# Antibody Fv design against a RelE/ParE family toxin

This site asked an antibody to cover exposed nonpolar side chains while also satisfying the acidic groups and backbone atoms around them, which are costly to bury without partners. It spanned helices and neighbouring loops of a type II toxin-antitoxin system RelE/ParE family toxin from Brevundimonas. All structures and binding effects described here came from computation, and none from measurement.

Target sequence: MNIVSIKNKAVQALFDGADPAKVKGLAPAVAKKIHQQMSFLEAADTIKKVADSFANWKVHELTPRYPGKWSLTVTGNWRLTFYLDKATGEITDMDYEDYH

Starting Fv: VH: QVQLQESGPGLVAPSQSLSITCTVSGFSLDYNSFNWVRQPPGKGLEWLGMINGFGITKYNSALKSRLSISKDNSKSQVFLKMNSLHTDDTARYYCARRFRPSLDYWGQGTTLTVSS VL: DIVLTQSPASLSASVGETVTITCRASGNPYNVLAWYQQKQGKSPQLLVYYADKLLDGVPSRFSGSGSGTQYSLKINSLQPEDFGSYYCQHKRSMIWTFGGGTKLEIK

Predicted starting complex, target first:
């Protein structure tokens, strides 16, 4: 899939190749996990393939409230979120959010 | 200092194998992706393949059966291997670092000539 | 797979002229499009990414634009160092595609 836009500055820095230990606003272990999630999202053709490969990421769409928005568990209540156009494989507005 | 530097054999006979090394400084191989791109004399750029920080590879579909990309994180090196060389494989071979959906750092390239 | 078609294939212009190079995508790249300059005997150099984002250190006389399947690189007031070849590029997932190139020559 193709990551087109990222809302969170720390996530953008990781996408740009920053060292997870040097990313402001993220603990190194969290930054490493987000880097992993982005790498496998890019490598996979479909969101189902990511969900099937990483059951512990609890990949799901945030329906009915946010149709087209998806969530991956990073740590605790914190999520990597984004909008996905399933027809094109485009990922937009990627963010790191606290979901209680 | 950021640097990418390719090294290879220069001249190879047809049907043999190519091995080219990209030596990387200034970027961690764990957190960066690298691409191989070639350019035949007087022709355009052709993407060959890539490797990401987790070792996941993708290849140009036309060349996939002959290509292998790997890395050694401890040596800061990315490798390109190509089997069953043909004279059409004569080109300058570049490694380049991914920056977003583009390539911001390129090596100087190394020339491969495939000739009997 | 997206195919990138550049036009013109070659272009002659004088120093001080303004030129536009075009890249057409066979499908919508959603502004995931980059432009590179390659001077004779040198490595390619990134100019523009995300269709219109100028890389730091690239002269402001370069600009990228476009939407849908049509993208352009504009060079205002050509300088002697601007002559060479120009490539557009798209990335979809982990697959990279280059346009065929445009050679910009001094008139």
């Amino acid at each position: 899939m193709n990551i087109v836009s990222i809302k969170n500055k720390a996530v953008q820095a990781l996408f740009d190749g920053a060292d997870p230990a040097k990313v402001k606003g993220l603990a190194p272990a969290v930054a490493k996990k987000i880097h992993q999630q982005m790498s496998f999202l890019e490598a996979a053709d479909t969101i189902k393939k990511v969900a099937d490969s990483f059951a512990n990421w609890k990949v799901h769409e945030l329906t009915p409230r946010y149709p087209g928005k998806w969530s991956l568990t990073v740590t605790g209540n914190w999520r990597l979120t984004f909008y996905l156009d399933k027809a094109t494989g485009e990922i937009t507005d990627m963010d790191y959010e606290d979901y209680h | 200092q950021v640097q990418l530097q390719e090294s290879g054999p220069g001249l190879v006979a047809p049907s043999q194998s190519l091995s080219i090394t990209c030596t990387v400084s200034g970027f961690s191989l764990d957190y960066n992706s690298f691409n191989w791109v070639r350019q035949p004399p007087g022709k355009g750029l052709e993407w060959l393949g890539m490797i990401n920080g987790f070792g996941i590879t993708k290849y140009n579909s036309a060349l996939k059966s002959r290509l292998s990309i790997s890395k050694d994180n401890s040596k800061s090196q990315v490798f390109l291997k190509m089997n069953s060389l043909h004279t059409d494989d004569t080109a300058r071979y570049y490694c380049a670092r991914r920056f977003r959906p583009s390539l911001d750092y390129w090596g100087q390239g190394t020339t491969l000539t495939v000739s009997s | 797979d997206i195919v990138l078609t550049q036009s013109p294939a070659s272009l002659s212009a004088s120093v001080g002229e303004t030129v536009t190079i075009t890249c057409r995508a066979s499908g919508n790249p959603y502004n995931v499009l980059a432009w590179y300059q390659q001077k004779q005997g040198k490595s390619p150099q990134l100019l523009v990414y995300y269709a219109d984002k100028l890389l730091d250190g690239v002269p402001s006389r370069f600009s990228g634009s476009g939407s849908g399947t049509q993208y352009s690189l504009k060079i205002n007031s050509l300088q002697p160092e601007d002559f060479g070849s120009y490539y557009c590029q798209h990335k979809r997932s982990m697959i990279w595609t280059f346009g065929g190139g445009t050679k910009l020559e001094i008139k």

H: and L: mark the antibody's heavy and light chains, each numbered sequentially rather than by an antibody scheme. Residues without a prefix belong to the target. Each step mutated the incumbent, the best design up to that point, and was compared with it.

## 1. H:Tyr31Trp

H:Tyr31, in CDR-H1, packed against target Pro20 and His35. With tryptophan in its place, computed binding was flat, and the starting design remained the incumbent.

The larger ring kept both contacts and reached Asp19 and Lys32, while L:Ser93 lost a hydrogen bond to the Glu42 backbone. The extra surface apparently brought no net benefit.

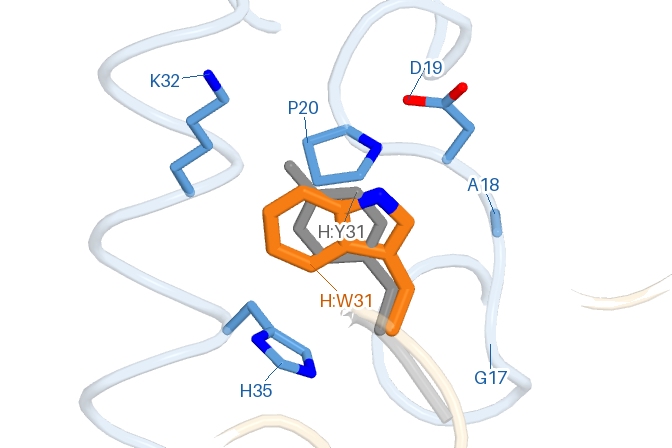
H:Tyr31Trp, with the old side chain in gray, the new one in orange and target residues, including Asp19, Pro20, Lys32 and His35, in blue. These views use one predicted model apiece and draw its polar contacts as dashes; the text counts only contacts that most of the models share.

## 2. H:Tyr31Met

The same tyrosine, lying against Pro20 and His35, was changed to methionine. Predicted association was on par with the incumbent, which was retained.

Methionine packed against the same residues. A long nonpolar side chain thus seemed able to stand in for the aromatic ring.

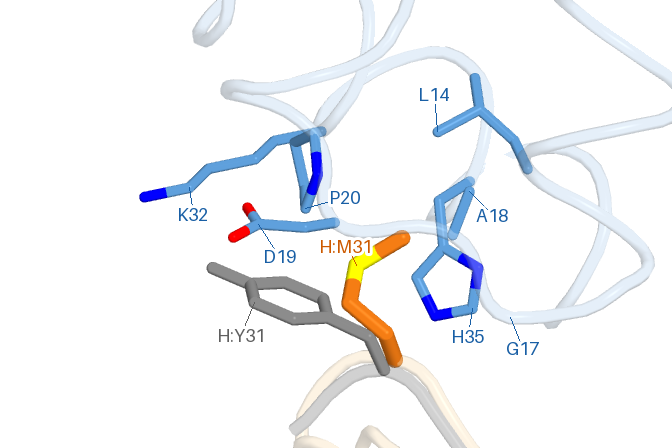
H:Tyr31Met, shown with target residues including Pro20 and His35.

## 3. H:Phe54Val

H:Phe54, in CDR-H2, lay along a target helix, touching His35, Gln36, Ser39 and Phe40. Valine here was predicted to make the Fv a more potent binder, and the mutant became the incumbent.

Valine touched only Ser39 and Phe40. Elsewhere, H:Asn32 gained a hydrogen bond to the Gly17 backbone and L:Lys91 gained one to Asn2. H:Arg100 left Gln12, and L:Arg92 and L:Ser93 lost their bonds to the backbones of Thr88 and Glu42, respectively. Such scattered changes suggested that the smaller side chain let the Fv settle differently while keeping nonpolar contact with Phe40.

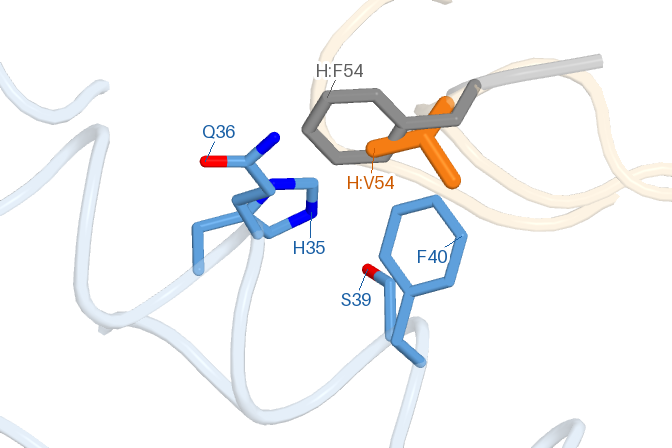
H:Phe54Val beside target His35, Gln36, Ser39 and Phe40.

## 4. H:Tyr31Gln

In the new incumbent, H:Tyr31 touched Lys32 as well as Pro20 and His35. Glutamine was evaluated in its place and hurt predicted binding, so it was dropped.

Glutamine kept Pro20 and His35 and made a hydrogen bond from its backbone to His35, but it missed Lys32. The bond from H:Asn32 to Gly17 also disappeared. As the similarly sized methionine had been tolerated in the starting design, the polar amide was probably a poorer cover for this patch.

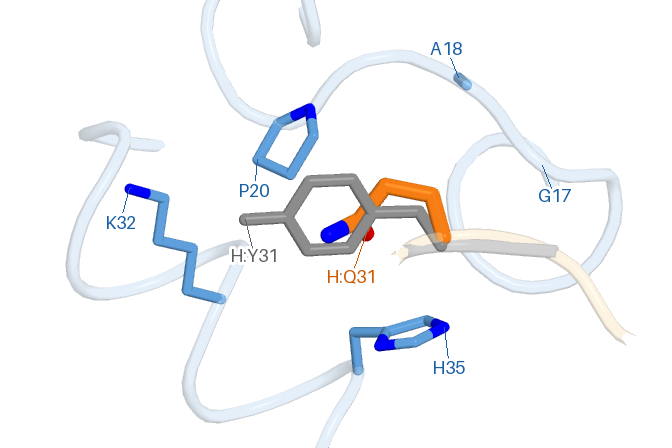
H:Tyr31Gln near target Pro20, Lys32 and His35.

## 5. H:Lys58Arg

H:Lys58, in CDR-H2, only grazed target Ala43. With arginine there, the complex was expected to form about as readily, and lysine stayed.

Arginine formed a hydrogen bond to the Ala43 backbone, and L:Ser93 regained its bond to Glu42. These bonds may have done little more than replace bonds to water.

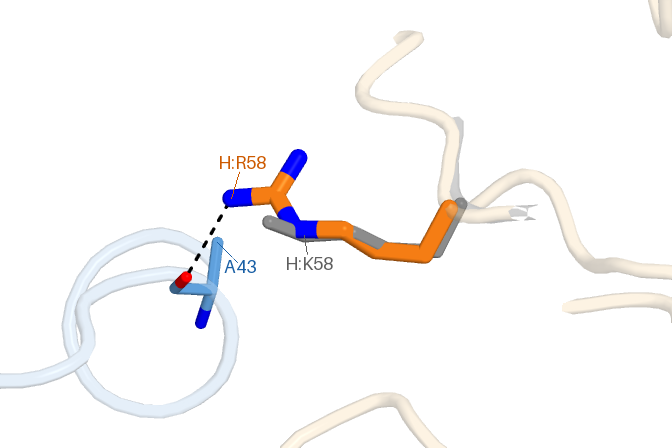
H:Lys58Arg next to target Ala43.

## 6. H:Pro101His

H:Pro101, in CDR-H3, had no stable contact with the target. Its mutation to histidine was positive for computed binding and was carried forward alongside H:Phe54Val.

Histidine packed against Asn2 and formed a hydrogen bond to the Ile3 backbone. H:Val54 picked up Gln36, and H:Lys58 now packed against Ala43 and bonded to its backbone. Bonds from H:Arg98 to the Phe15 backbone and from L:Tyr50 to the Val4 backbone were lost. The gain plausibly came from giving an idle position a polar ring that could engage the target's N-terminal segment, although removing proline may also have relaxed the loop.

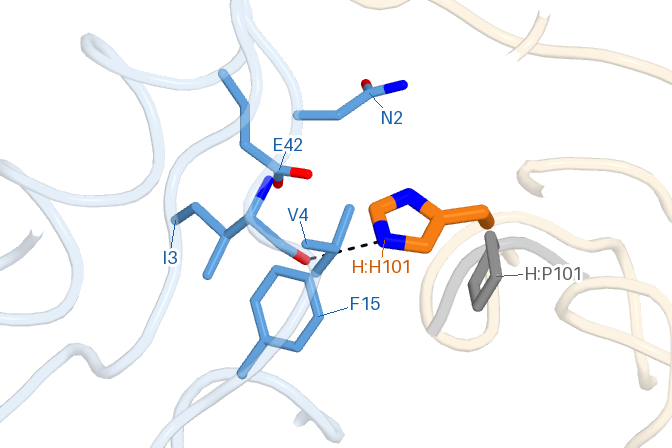
H:Pro101His with target Asn2, Ile3, Val4, Phe15 and Glu42.

## 7. H:Tyr31Trp

Tryptophan was tried on this newer background, where H:Tyr31 still packed against Pro20, Lys32 and His35. The mutant's modelled association matched the incumbent's, and tyrosine was kept.

Tryptophan added Asp19 and altered no contacts elsewhere. As in step 1, tyrosine appeared to cover the useful surface already.

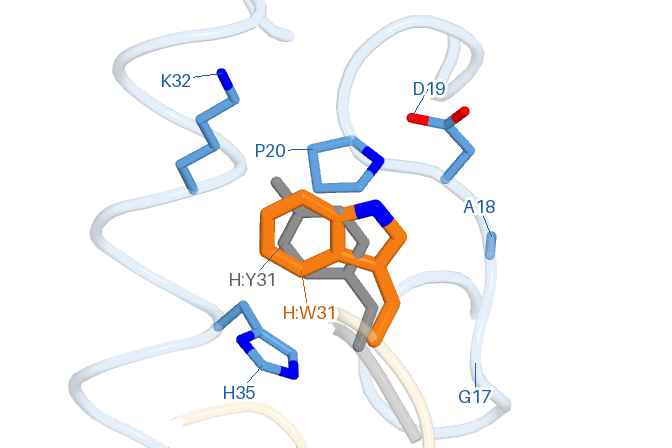
H:Tyr31Trp among target residues including Asp19, Pro20, Lys32 and His35.

## 8. H:Tyr31Pro

Proline next replaced the tyrosine that covered Pro20, Lys32 and His35. It was predicted to make the Fv less potent at binding, and the incumbent stood.

Proline touched Pro20 and His35, with a hydrogen bond from its backbone to His35, but fell short of Lys32. H:Lys58 lost Ala43 and H:Arg97 lost its bond to the Asp16 backbone, while L:Tyr50 and L:Ser93 regained bonds to Val4 and Glu42, respectively. Though nonpolar, proline was probably too short and rigid to do the job of tyrosine, tryptophan or methionine.

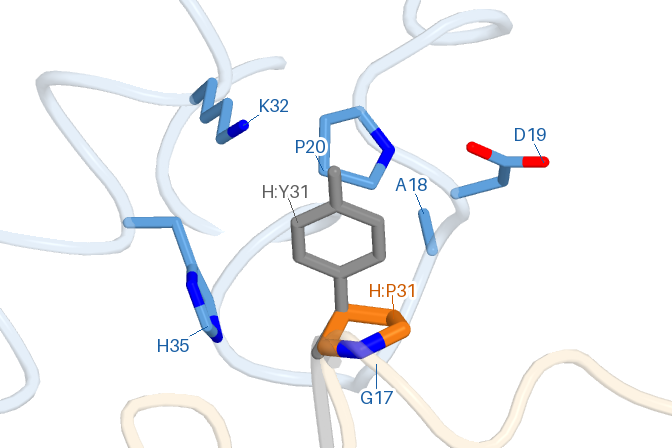
H:Tyr31Pro near target Pro20, Lys32 and His35.

## 9. H:Gly53Arg

H:Gly53, in CDR-H2, made only glancing contact with target His35. Arginine was evaluated here, weakened predicted binding and was discarded.

It packed against Phe15 and His35 and formed hydrogen bonds to His35 and the backbones of Leu14 and Phe15. H:Tyr31, H:Arg100 and L:Arg92 also gained contacts, but its neighbours suffered: H:Val54 lost Gln36 and H:Lys58 lost Ala43. Fitting a bulky charge where glycine had been may have shifted the loop and cost more in desolvation than the new bonds repaid.

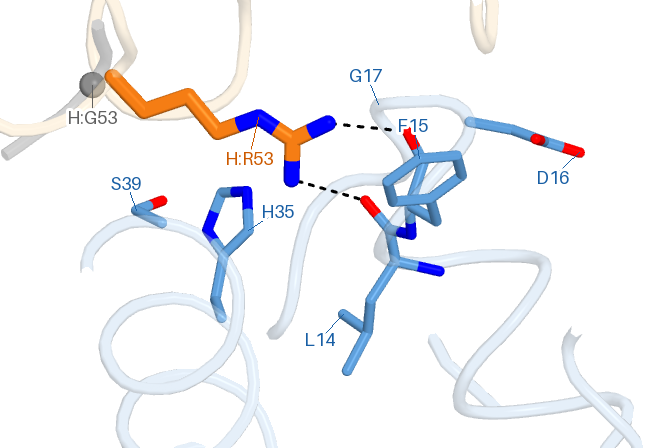
H:Gly53Arg with target residues including Leu14, Phe15 and His35.

## 10. L:Lys91Val

L:Lys91, in CDR-L3, formed a salt bridge with target Glu42 and bonded to Asn2 through both side chain and backbone. With valine instead, the complex was predicted to form as readily, and the incumbent was unchanged.

Only the backbone bond to Asn2 survived, while H:Arg98 recovered its bond to Phe15. The salt bridge seemed dispensable, perhaps because H:Arg98 also paired with Glu42 in the incumbent.

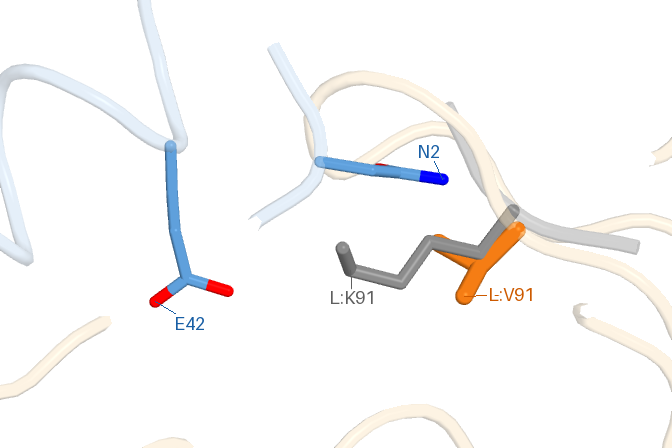
L:Lys91Val beside target Asn2 and Glu42.

## 11. L:Tyr30Gly

L:Tyr30, in CDR-L1, rested on target Thr88 and Glu90. Computed binding stayed level when it was cut back to glycine, and the mutation was not adopted.

Glycine scarcely reached Glu90. Losing a whole ring without a penalty suggested that this polar patch contributed little.

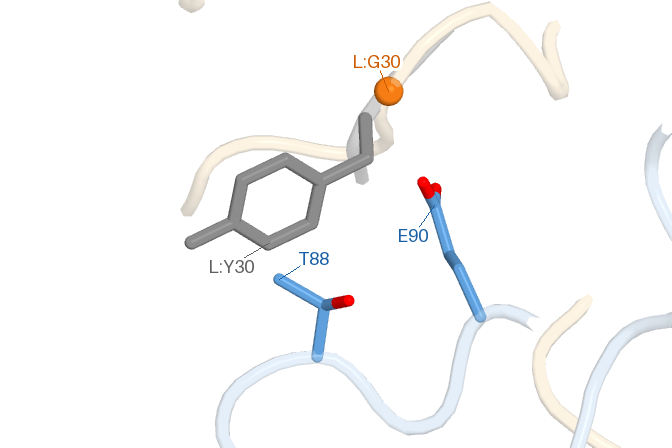
L:Tyr30Gly near target Thr88 and Glu90.

## 12. L:Arg92Trp

L:Arg92, in CDR-L3, brushed target Asn2 and Thr88. For the Fv carrying tryptophan there, predicted association was comparable to the incumbent's, so arginine remained.

Tryptophan packed against Met1, Asn2, Thr88 and Gly89, and H:Asn32 gained contact with Gly17. However, H:Lys58 lost Ala43, and L:Ser93 traded its bond to the Met1 backbone for one to that of Glu42. Gains and losses may have cancelled.

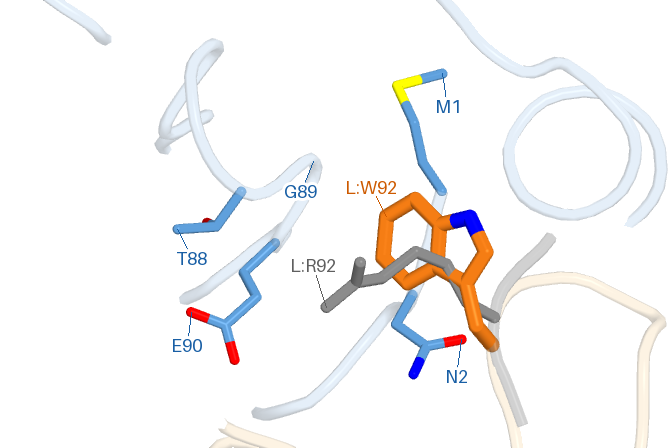
L:Arg92Trp with target Met1, Asn2, Thr88, Gly89 and Glu90.

## 13. L:Arg92Leu

The same arginine, loosely touching Asn2 and Thr88, was changed to leucine. The model left the Fv about equally potent at binding, and the incumbent held.

Leucine made equally faint contact. H:Lys58 and L:Ser93 shifted as in step 12, and H:Arg98 regained its bond to Phe15. Since charged, aromatic and aliphatic residues fared alike, the position more likely mattered little.

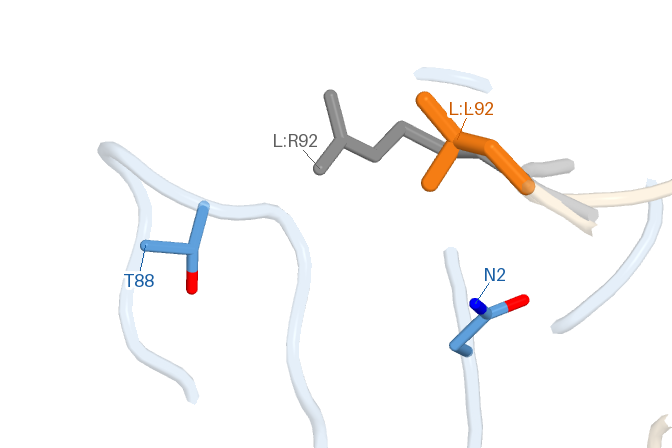
L:Arg92Leu near target Asn2 and Thr88.

## 14. L:Tyr50Phe

L:Tyr50, in CDR-L2, packed against target Val4. Phenylalanine neither helped nor hurt predicted binding and was not taken up.

The ring still lay on Val4, and H:Arg100 gained packing against Asp16. The hydroxyl, which had no bond to the target in the incumbent, appeared unnecessary.

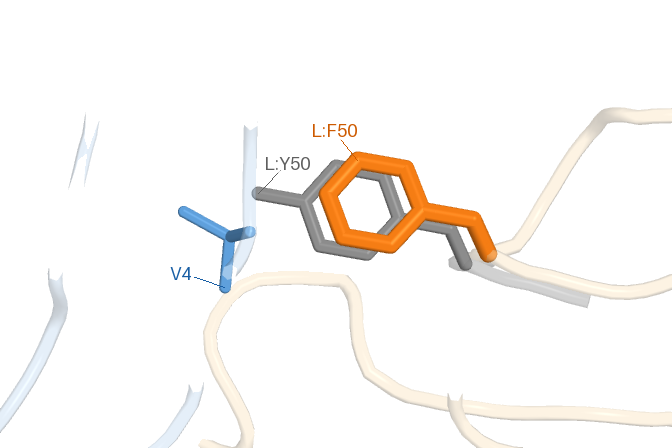
L:Tyr50Phe beside target Val4.

## 15. L:Ser93Val

L:Ser93, in CDR-L3, formed hydrogen bonds to target Asp45 and the backbones of Met1 and Ala44. With valine substituted, the complex was expected to form just as readily, and serine was retained.

Valine gave up those bonds and packed against Ala44 and Asp45. The packing may have offset the loss, or the bonds may have been worth little against competing water.

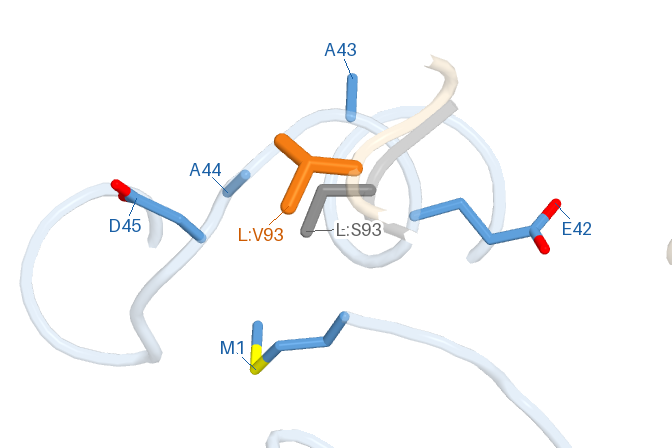
L:Ser93Val with target Met1, Glu42, Ala43, Ala44 and Asp45.

## The resulting design

The best design carried H:Phe54Val + H:Pro101His. It was predicted to bind far better than the starting Fv, and its interface was modelled with confidence.

Final Fv: VH: QVQLQESGPGLVAPSQSLSITCTVSGFSLDYNSFNWVRQPPGKGLEWLGMINGVGITKYNSALKSRLSISKDNSKSQVFLKMNSLHTDDTARYYCARRFRHSLDYWGQGTTLTVSS VL: DIVLTQSPASLSASVGETVTITCRASGNPYNVLAWYQQKQGKSPQLLVYYADKLLDGVPSRFSGSGSGTQYSLKINSLQPEDFGSYYCQHKRSMIWTFGGGTKLEIK

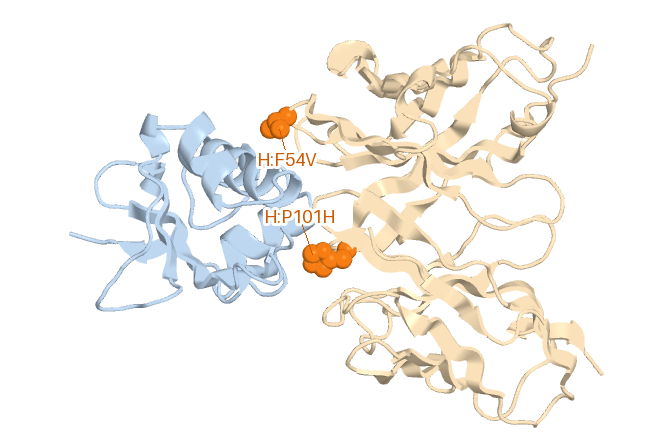
The whole final complex, with the target in pale blue, the Fv in pale orange and the side chains that differ from the start as orange spheres.

## What the predictions favored

Both predicted gains came from the heavy chain. The models favored compact, nonpolar valine over phenylalanine at H:54, against target Gln36, Ser39 and Phe40. At H:101 they favored histidine, which packed on Asn2 and bonded to the Ile3 backbone. H:31 appeared to need a large, mostly nonpolar side chain over Pro20 and His35, with tyrosine, tryptophan and methionine all serving.

Other contacts supported the modelled interface but were never mutated, so their importance was untested. H:Arg97, H:Arg98 and H:Arg100 together engaged Phe15, Asp16 and Glu42, while H:Ile56 and L:Met94 covered Phe40, Glu42 and Ala43. H:58 accepted lysine or arginine, and the light-chain positions tried (L:30, L:50 and L:91 to L:93) tolerated single mutations without improving.

The predictions argued against glutamine or proline at H:31 and against replacing glycine with arginine at H:53. They also gave no reason to add bulk or hydrogen bonds for their own sake, since a smaller residue improved computed binding at H:54 and a richly bonded one worsened it next door.